# Shaping a minibinder against an acyltransferase

We begin with a 73-residue minibinder of three helices, its first helix lying across a largely hydrophobic, helical surface of the target, a 1-acyl-sn-glycerol-3-phosphate acyltransferase from Oscillospiraceae. Every structure and binding effect here is computed, and nothing has been measured.

The target: MEKRTPIYIFLQEIAQWVIRPFCPFHAQGMEQVPKEGAAIICCNHLGLTDVLRLGFSLKRQIYYMAKAELFRFKPFAAILRGLGAYPVQRGRGDMKAINESKRLIREGHLLGIFPEGHRSKDGLPGHPKAGAVMLSYKYQIPIVPCCIVMHGGGPVKLFHRAEVIFGAPIKPQELQITKGKGSEYRAANHLVWEKILKMREETLKKFS

The starting design: SLSEETAYDLAKISMAVYIMFTLLAEDRKENDDDDDDDDEFVKKLNAIAEYAFAIFKKILKQNPELKKKLLEN

Structure prediction before any mutation:
């Protein structure tokens, strides 16, 4: 349930129609994202503009965890909330962020997870954490693998085109997690990440 | 002084500049810890963002109906 004021609607119009020339992109595979119900959009992370490109790709709102310090300045916080971001304190014991994630999943929303946990400085993939597969197992929801790549494979640059690719949903049964052990999470995480990396490599071959 | 439609479009443009330069500054700041040259670049990006936000505020002051539409509803 999204509460949107006129200022949030104004900001979403800006993001959708005015900012897009600064962050051009082409998206493929949007039809593979479930039309209803909770799912995880699992994507590599190049920069804060990723949320714009992902959000403009889909009709459904995607929700993201973002560092709480980004919400200190109210006008910028309003922009982030309009894009679906919600604040999280990194580290153990952030029950407010955990509860918000639970609520979003139980209400049937899309949750965006960048498994690298940080943005890439050089455009190359980092080390993925297993949060997406743990949530998929816990709540029995699918993972949609996604990649964002700049033409040429480098870091994010203004006015440079990106490709956004959504892959086929991975059902929780395909993760082969039965007991919730760390070794199972690591294996499932590797499976998901390798699909993302393969999609990235195939896309780069087309736009090198 | 400006028509409401024109003022709305100018408000969109000024806010778009603010948003984009704020996002760029935040991306640069997180990615380039302890880099002095990048700190100066981040300051320039934020200065552009602040200037754009000042223009947005000026447009709203000069167009009370637009301000009411956006901020009071």
């Amino acid at each position: 349930m999204e509460k949107r004021t006129p200022i949030y609607i104004f900001l979403q119009e800006i993001a959708q129609w005015v900012i897009r020339p600064f962050c051009p992109f082409h998206a493929q595979g949007m039809e593979q994202v479930p039309k209803e119900g909770a799912a995880i959009i699992c994507c590599n992370h190049l920069g804060l503009t990723d949320v714009l490109r992902l959000g403009f790709s889909l009709k459904r709102q995607i929700y993201y965890m973002a560092k709480a310090e980004l919400f200190r300045f109210k006008p910028f916080a309003a922009i982030l909330r309009g894009l679906g971001a919600y604040p999280v304190q990194r580290g153990r014991g952030d029950m407010k962020a955990i509860n918000e994630s639970k609520r979003l999943i139980r209400e049937g929303h899309l949750l965006g997870i960048f498994p690298e946990g940080h943005r890439s400085k050089d455009g190359l993939p980092g080390h993925p954490k297993a949060g997406a597969v743990m949530l998929s197992y816990k709540y029995q929801i699918p993972i949609v693998p996604c990649c964002i790549v700049m033409h040429g494979g480098g870091p994010v640059k203004l006015f440079h085109r990106a490709e956004v690719i959504f892959g086929a949903p991975i059902k929780p049964q395909e993760l082969q997690i039965t007991k919730g052990k760390g070794s199972e999470y690591r294996a499932a995480n590797h499976l998901v990440w390798e699909k993302i990396l393969k999609m990235r490599e195939e896309t780069l071959k087309k736009f090198s | 002084s400006l028509s409401e439609e024109t003022a709305y479009d100018l408000a969109k443009i000024s806010m778009a500049v603010y948003i984009m330069f704020t996002l760029l500054a935040e991306d640069r700041k997180e990615n380039d810890d302890d880099d002095d040259d990048d700190d100066e670049f981040v300051k320039k990006l934020n200065a552009i963002a602040e200037y754009a936000f000042a223009i947005f505020k000026k447009i709203l002051k000069q167009n009370p109906e637009l301000k009411k539409k956006l901020l009071e509803n």

At one end, binder Y8, A11, K12, M15, F56 and L70 gather around target F10, and K12 forms a salt bridge with target E13. In the middle, binder Y18, I19 and T22 meet a patch formed by target F73, F76 and I79. At the far end, binder D27 and E30 pair with target R119.

## 1. K12→M, Y18→T, F53→N

When we introduce K12→M, Y18→T and F53→N, the predicted complex is weaker. Methionine cannot keep the salt bridge to target E13, and small polar side chains replace the rings that lay against target F73, I79 and P75. The mutant has no reliable placement, and any of these losses could be responsible.

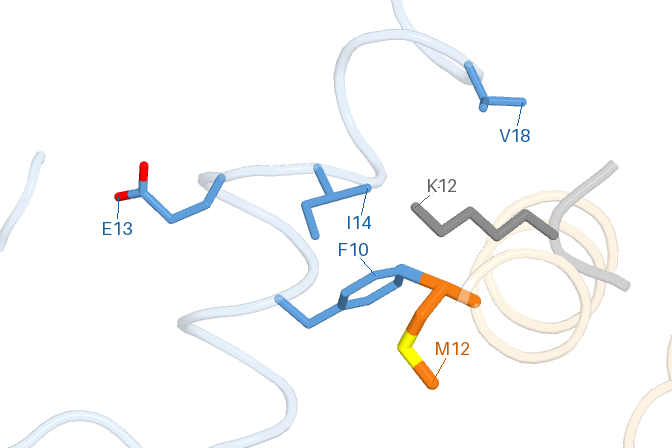
Binder K12→M, with the old side chain in gray, the new one in orange, and target F10, E13, I14 and V18 in blue. Only one of the repeated predictions is pictured each time, with dashes for its possible hydrogen bonds; the text goes by what most predictions agree on, which may be fewer bonds.

## 2. A16→G, F21→Y

The pair A16→G and F21→Y appears beneficial to predicted binding. Binder A16 rested on target V18, whereas glycine only grazes target I14 and V18. Position 21 makes no lasting contact with either ring, and binder M15 now reaches target I79. The contacts do not clearly explain the gain, but both mutations carry forward.

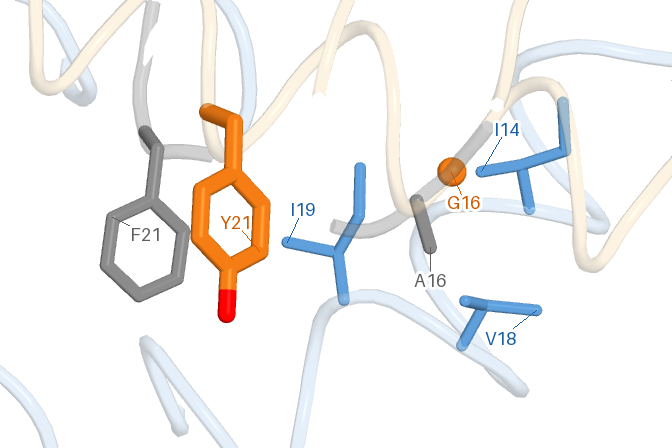
Binder A16→G and F21→Y, with target I14, V18 and I19.

## 3. M15→F, F56→Y

Next come M15→F and F56→Y, which are predicted to underperform the best design so far. Binder M15 lay against target F10, I14 and I79, and binder F56 against target F10. Bulkier side chains may crowd this version of the interface, though without a dependable bound structure that is only a guess.

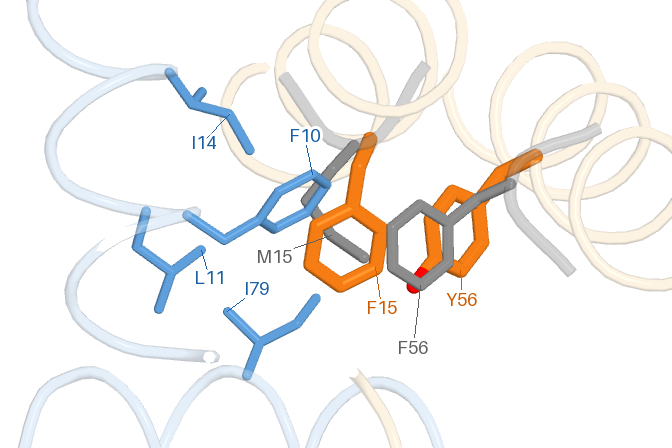
Binder M15→F and F56→Y, with target F10, L11, I14 and I79.

## 4. K12→P, Y18→I, E50→V

With K12→P, Y18→I and E50→V, predicted binding goes down sharply, and no clear binding mode emerges. Proline removes the charge facing target E13 and probably disturbs the first helix. Isoleucine cannot make the hydrogen bond from binder Y18 to the backbone of target F76. Binder E50 had no stable contact to lose.

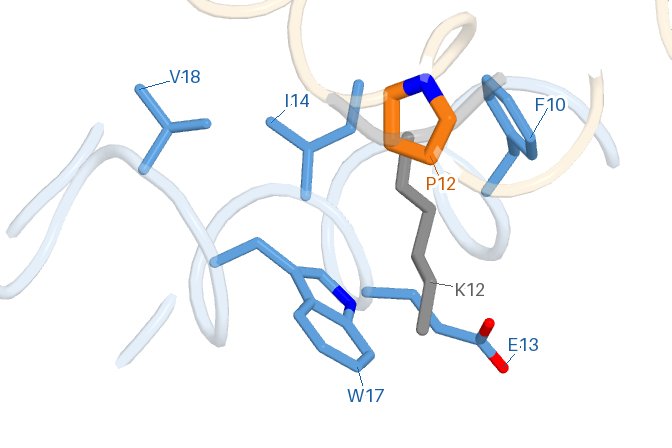
Binder K12→P, with target F10, E13, I14 and W17.

## 5. A11→V, K12→E

For A11→V and K12→E, the computed binding outlook is strongly negative. Both original residues touched target F10, and the lysine paired with target E13. We have no trustworthy new contacts, but glutamate would plausibly repel E13, and branched valine may fit poorly against the ring.

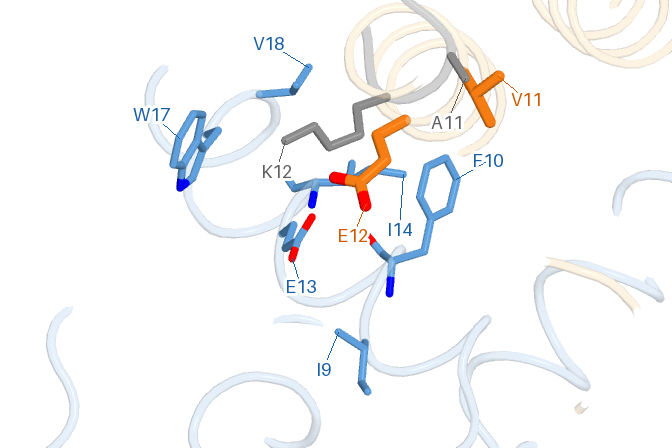
Binder K12→E and A11→V overlaid on the earlier pose, with target F10, E13 and I14.

## 6. Y18→V, N46→K, L71→Y

Now take the binder carrying Y18→V, N46→K and L71→Y, which is predicted to outperform the best design so far by a wide margin. The smaller valine keeps target P75 and I79 but lets go of F76. Positions that had no steady partner join in: binder K46 lies against target F73, and binder Y71 against target I7.

The whole binder shifts, too, bringing its A49 onto target F73. A broader grip may explain the gain, although we cannot credit any single mutation. All three carry forward.

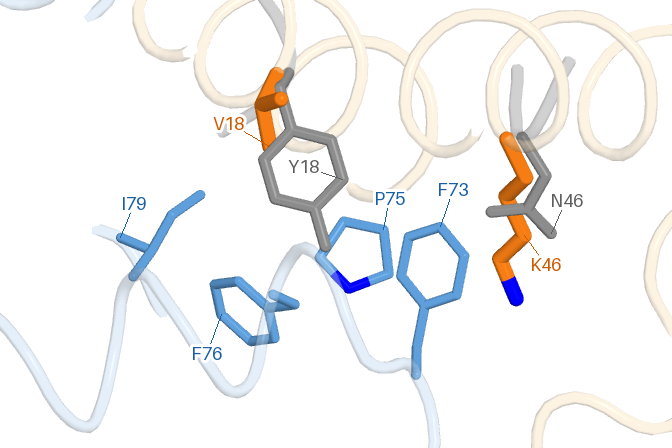
Binder Y18→V and N46→K, with target F73, P75, F76 and I79.

## 7. E40→K, F56→Y

When E40→K and F56→Y go in, the modelled complex is about as tight as before. Position 40 has no steady contact with either charge, and tyrosine at 56 meets target F10 as phenylalanine did. The added hydroxyl seems tolerated here, but neither mutation is kept.

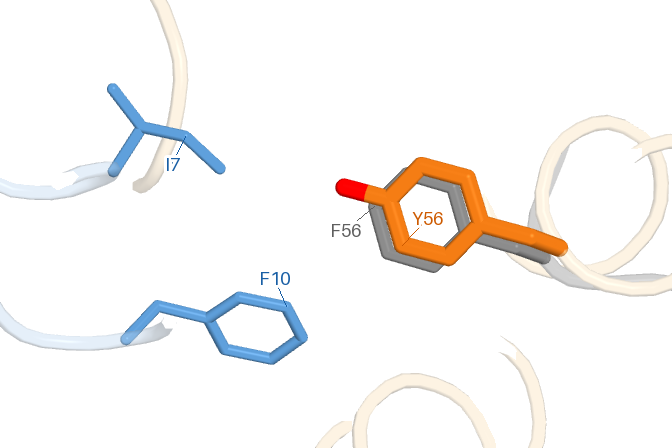
Binder F56→Y, with target I7 and F10.

## 8. A11→V, I19→M, A49→L

The set A11→V, I19→M and A49→L appears highly detrimental to predicted binding. Binder A11 sat on target F10, binder I19 on target V18 and I79, and binder A49 on target F73. The mutant cannot be placed with confidence. Both alanines grow, so crowding is a reasonable suspicion, and valine at 11 again accompanies a large loss.

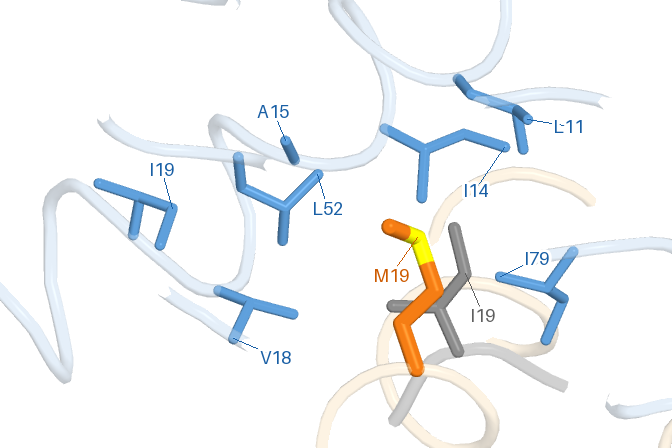
Binder I19→M, with target I14, V18, I19 and I79.

## 9. Y8→R, K46→N, F53→L

The mutant with Y8→R, K46→N and F53→L is predicted to fall far behind the best design so far. Binder Y8 touched target F10 and hydrogen-bonded to E13. Binder K46 met target F73, and binder F53 covered target K74, P75 and A78. The new arrangement is uncertain, but packing probably suffers on both patches at once.

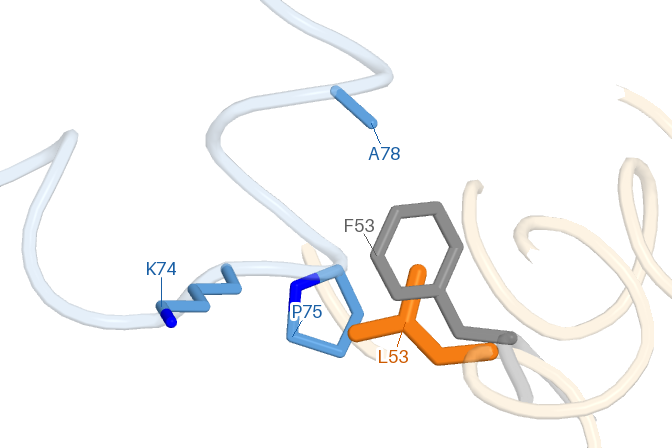
Binder F53→L overlaid on the earlier pose, with target K74, P75 and A78.

## 10. D34→G, E50→G, F53→L

With D34→G, E50→G and F53→L, computed binding drops steeply, leaving no convincing placement. Binder D34, in a loop, only brushed target R72, but binder E50 had come to lie on target F73 and P75. Glycine removes that side chain and may loosen the second helix, just as position 53 loses its ring.

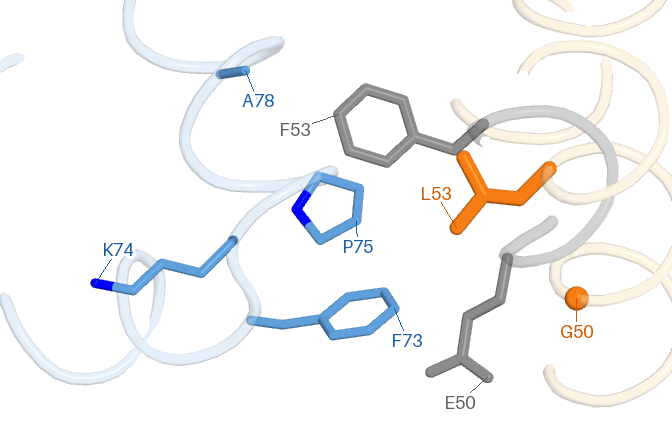
Binder F53→L and E50→G, with target F73, K74, P75 and A78.

## 11. K12→R, G16→I, D27→R

For K12→R, G16→I and D27→R, the predicted outlook is very poor, and the bound geometry is unresolved. Arginine keeps the charge facing target E13 but changes its shape. Isoleucine adds bulk where glycine skimmed target I14 and V18. Binder D27, which hydrogen-bonded to the backbone of target L158, reverses its charge. Any of these could matter.

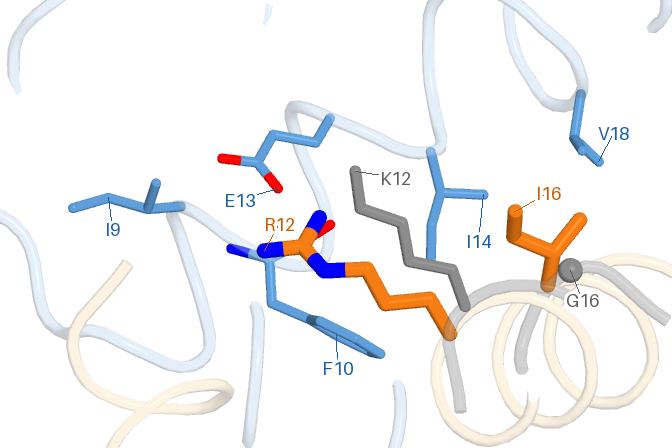
Binder K12→R and G16→I overlaid on the earlier pose, with target F10, E13, I14 and V18.

## 12. A11→S, M20→L, D32→S

Together, A11→S, M20→L and D32→S appear inconsequential for predicted binding. Serine still meets target F10, leucine takes over methionine's contacts with target V18 and F22, and position 32 loses only a glancing touch on target R119. Swaps of similar size seem acceptable here, though none is kept.

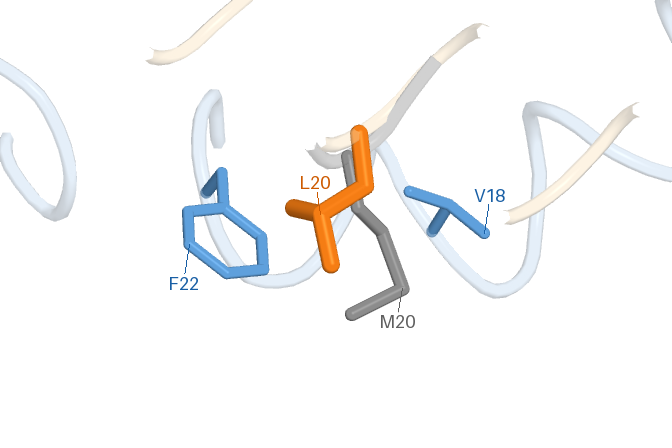
Binder M20→L, with target V18 and F22.

## 13. G16→Q, D32→P, L70→Y

The combination G16→Q, D32→P and L70→Y is expected to bind far less well than the best design so far. Glutamine does pack against target I14 and V18, but the binder shifts and its K12 loses the salt bridge to target E13. Proline at 32 makes no lasting contact.

Binder L70 had nestled against target I7 and F10, with a backbone hydrogen bond to I7, whereas tyrosine merely skims that area. Added contact in one place apparently fails to repay losses elsewhere.

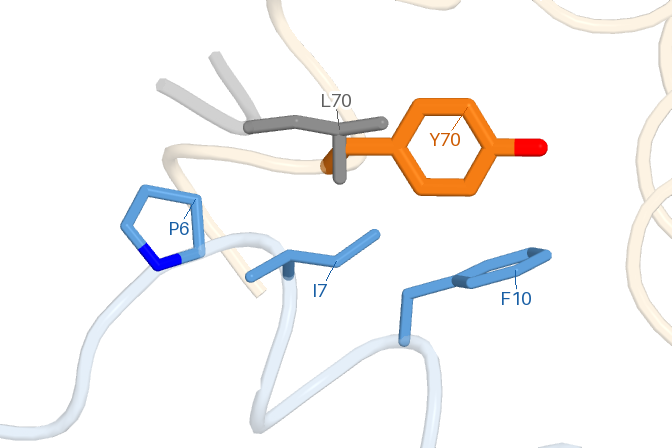
Binder L70→Y, with target P6, I7 and F10.

## 14. T22→V, F53→L

When T22→V and F53→L are introduced, the predicted complex is much weaker. Valine keeps the contact with target F76, but leucine holds only target P75, giving up K74 and A78. Contacts with target F22, L158 and I7 also slip elsewhere. Every mutant containing F53→L has fared badly, which suggests the ring matters, although that mutation never appears alone.

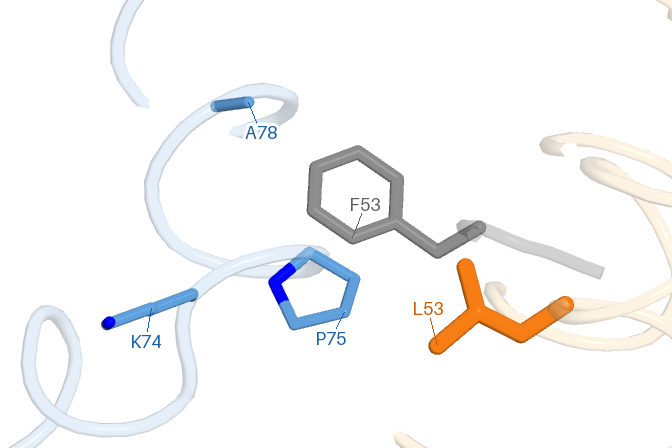
Binder F53→L, with target K74, P75 and A78.

## 15. K12→H, K46→H, A49→I

The mutations K12→H, K46→H and A49→I appear severely detrimental to modelled binding. Histidine is shorter than lysine and mostly neutral, so it probably replaces neither the salt bridge to target E13 nor the reach to target F73. Isoleucine adds bulk beside that same ring. We have no reliable structure to check these ideas against.

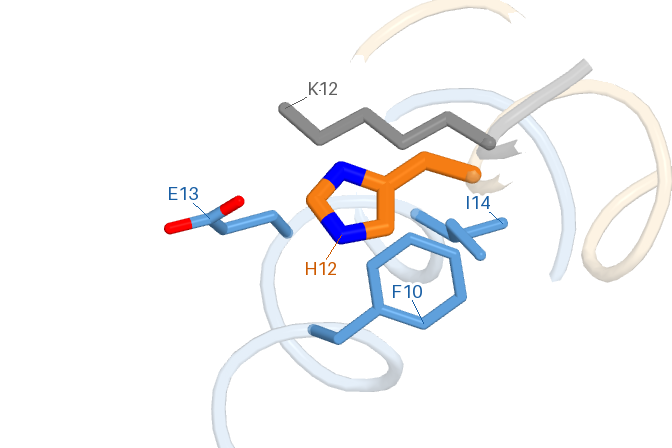
Binder K12→H overlaid on the earlier pose, with target F10, E13 and I14.

## 16. I19→R, L70→M

With I19→R and L70→M, predicted binding falls a long way, and the binder finds no definite seat. Binder I19 lay against target V18 and I79, a greasy setting where burying a charge should be costly. Methionine may also disturb the fit that binder L70 had against target I7 and F10.

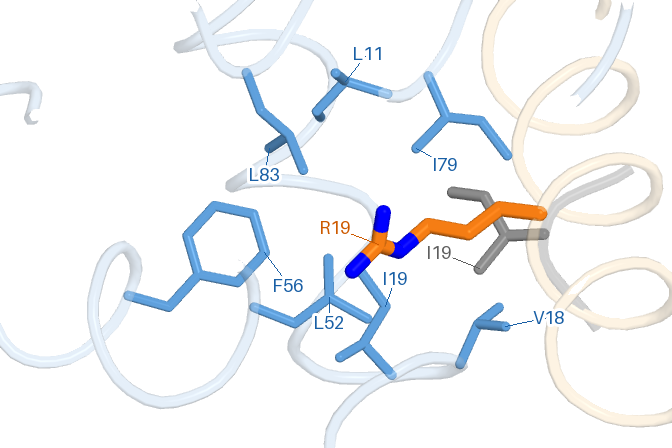
Binder I19→R overlaid on the earlier pose, with target V18, I19, L52 and I79.

## 17. M15→F, K57→E, E65→D

Here is the binder carrying M15→F, K57→E and E65→D, which is predicted to outperform the best design so far. Methionine touched target F10 and I14, and phenylalanine keeps both while adding L11, A78 and I79. Positions 57 and 65 make no steady contact before or after, so the ring is the likeliest contributor, though it is not isolated.

Recall that M15→F was part of a loss in mutant 3. Its companions differ now, and the intervening Y18→V and shift in pose may have made room. All three mutations are kept.

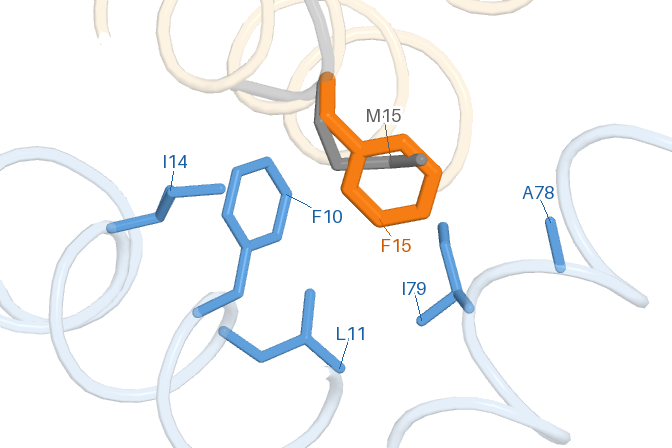
Binder M15→F, with target F10, L11, I14, A78 and I79.

## What this target wants from a binder

The best design overall carries M15→F, A16→G, Y18→V, F21→Y, N46→K, K57→E, E65→D and L71→Y. It is predicted to bind far better than the start, with a confidently modelled interface.

Its sequence: SLSEETAYDLAKISFGVVIMYTLLAEDRKENDDDDDDDDEFVKKLKAIAEYAFAIFEKILKQNPDLKKKLYEN

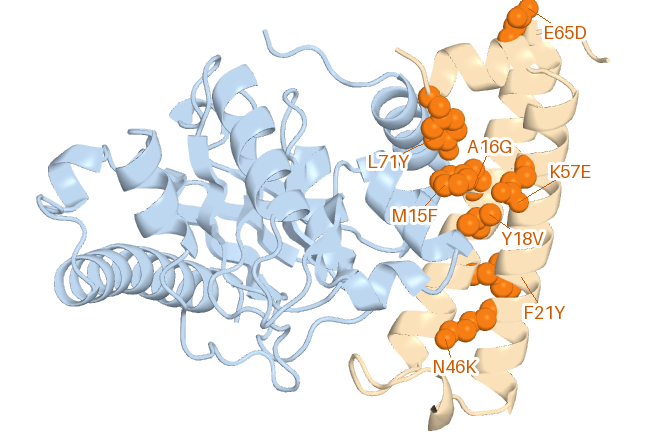
The whole final complex, with the target in pale blue, the binder in pale orange and side chains that differ from the start as orange spheres.

So what should we take away? The predictions favor a hydrophobic center on the binder's first helix: phenylalanine at 15 spanning target F10 to I79, compact valine at 18, isoleucine at 19, and methionine or leucine at 20. They favor small residues at 11 and 16, with binder Y8 and K12 both covering target F10 and engaging target E13.

Around that center, they favor binder K46, E50 and an aromatic F53 on the target stretch from F73 to A78, and binder L70 and Y71 on target I7. Binder position 56 seems to accept phenylalanine or tyrosine.

They argue against replacing binder K12, adding bulk at 11 or 16, burying a charge at 19, or removing the ring at 53. Because the mutations came in groups, each of these preferences remains an inference.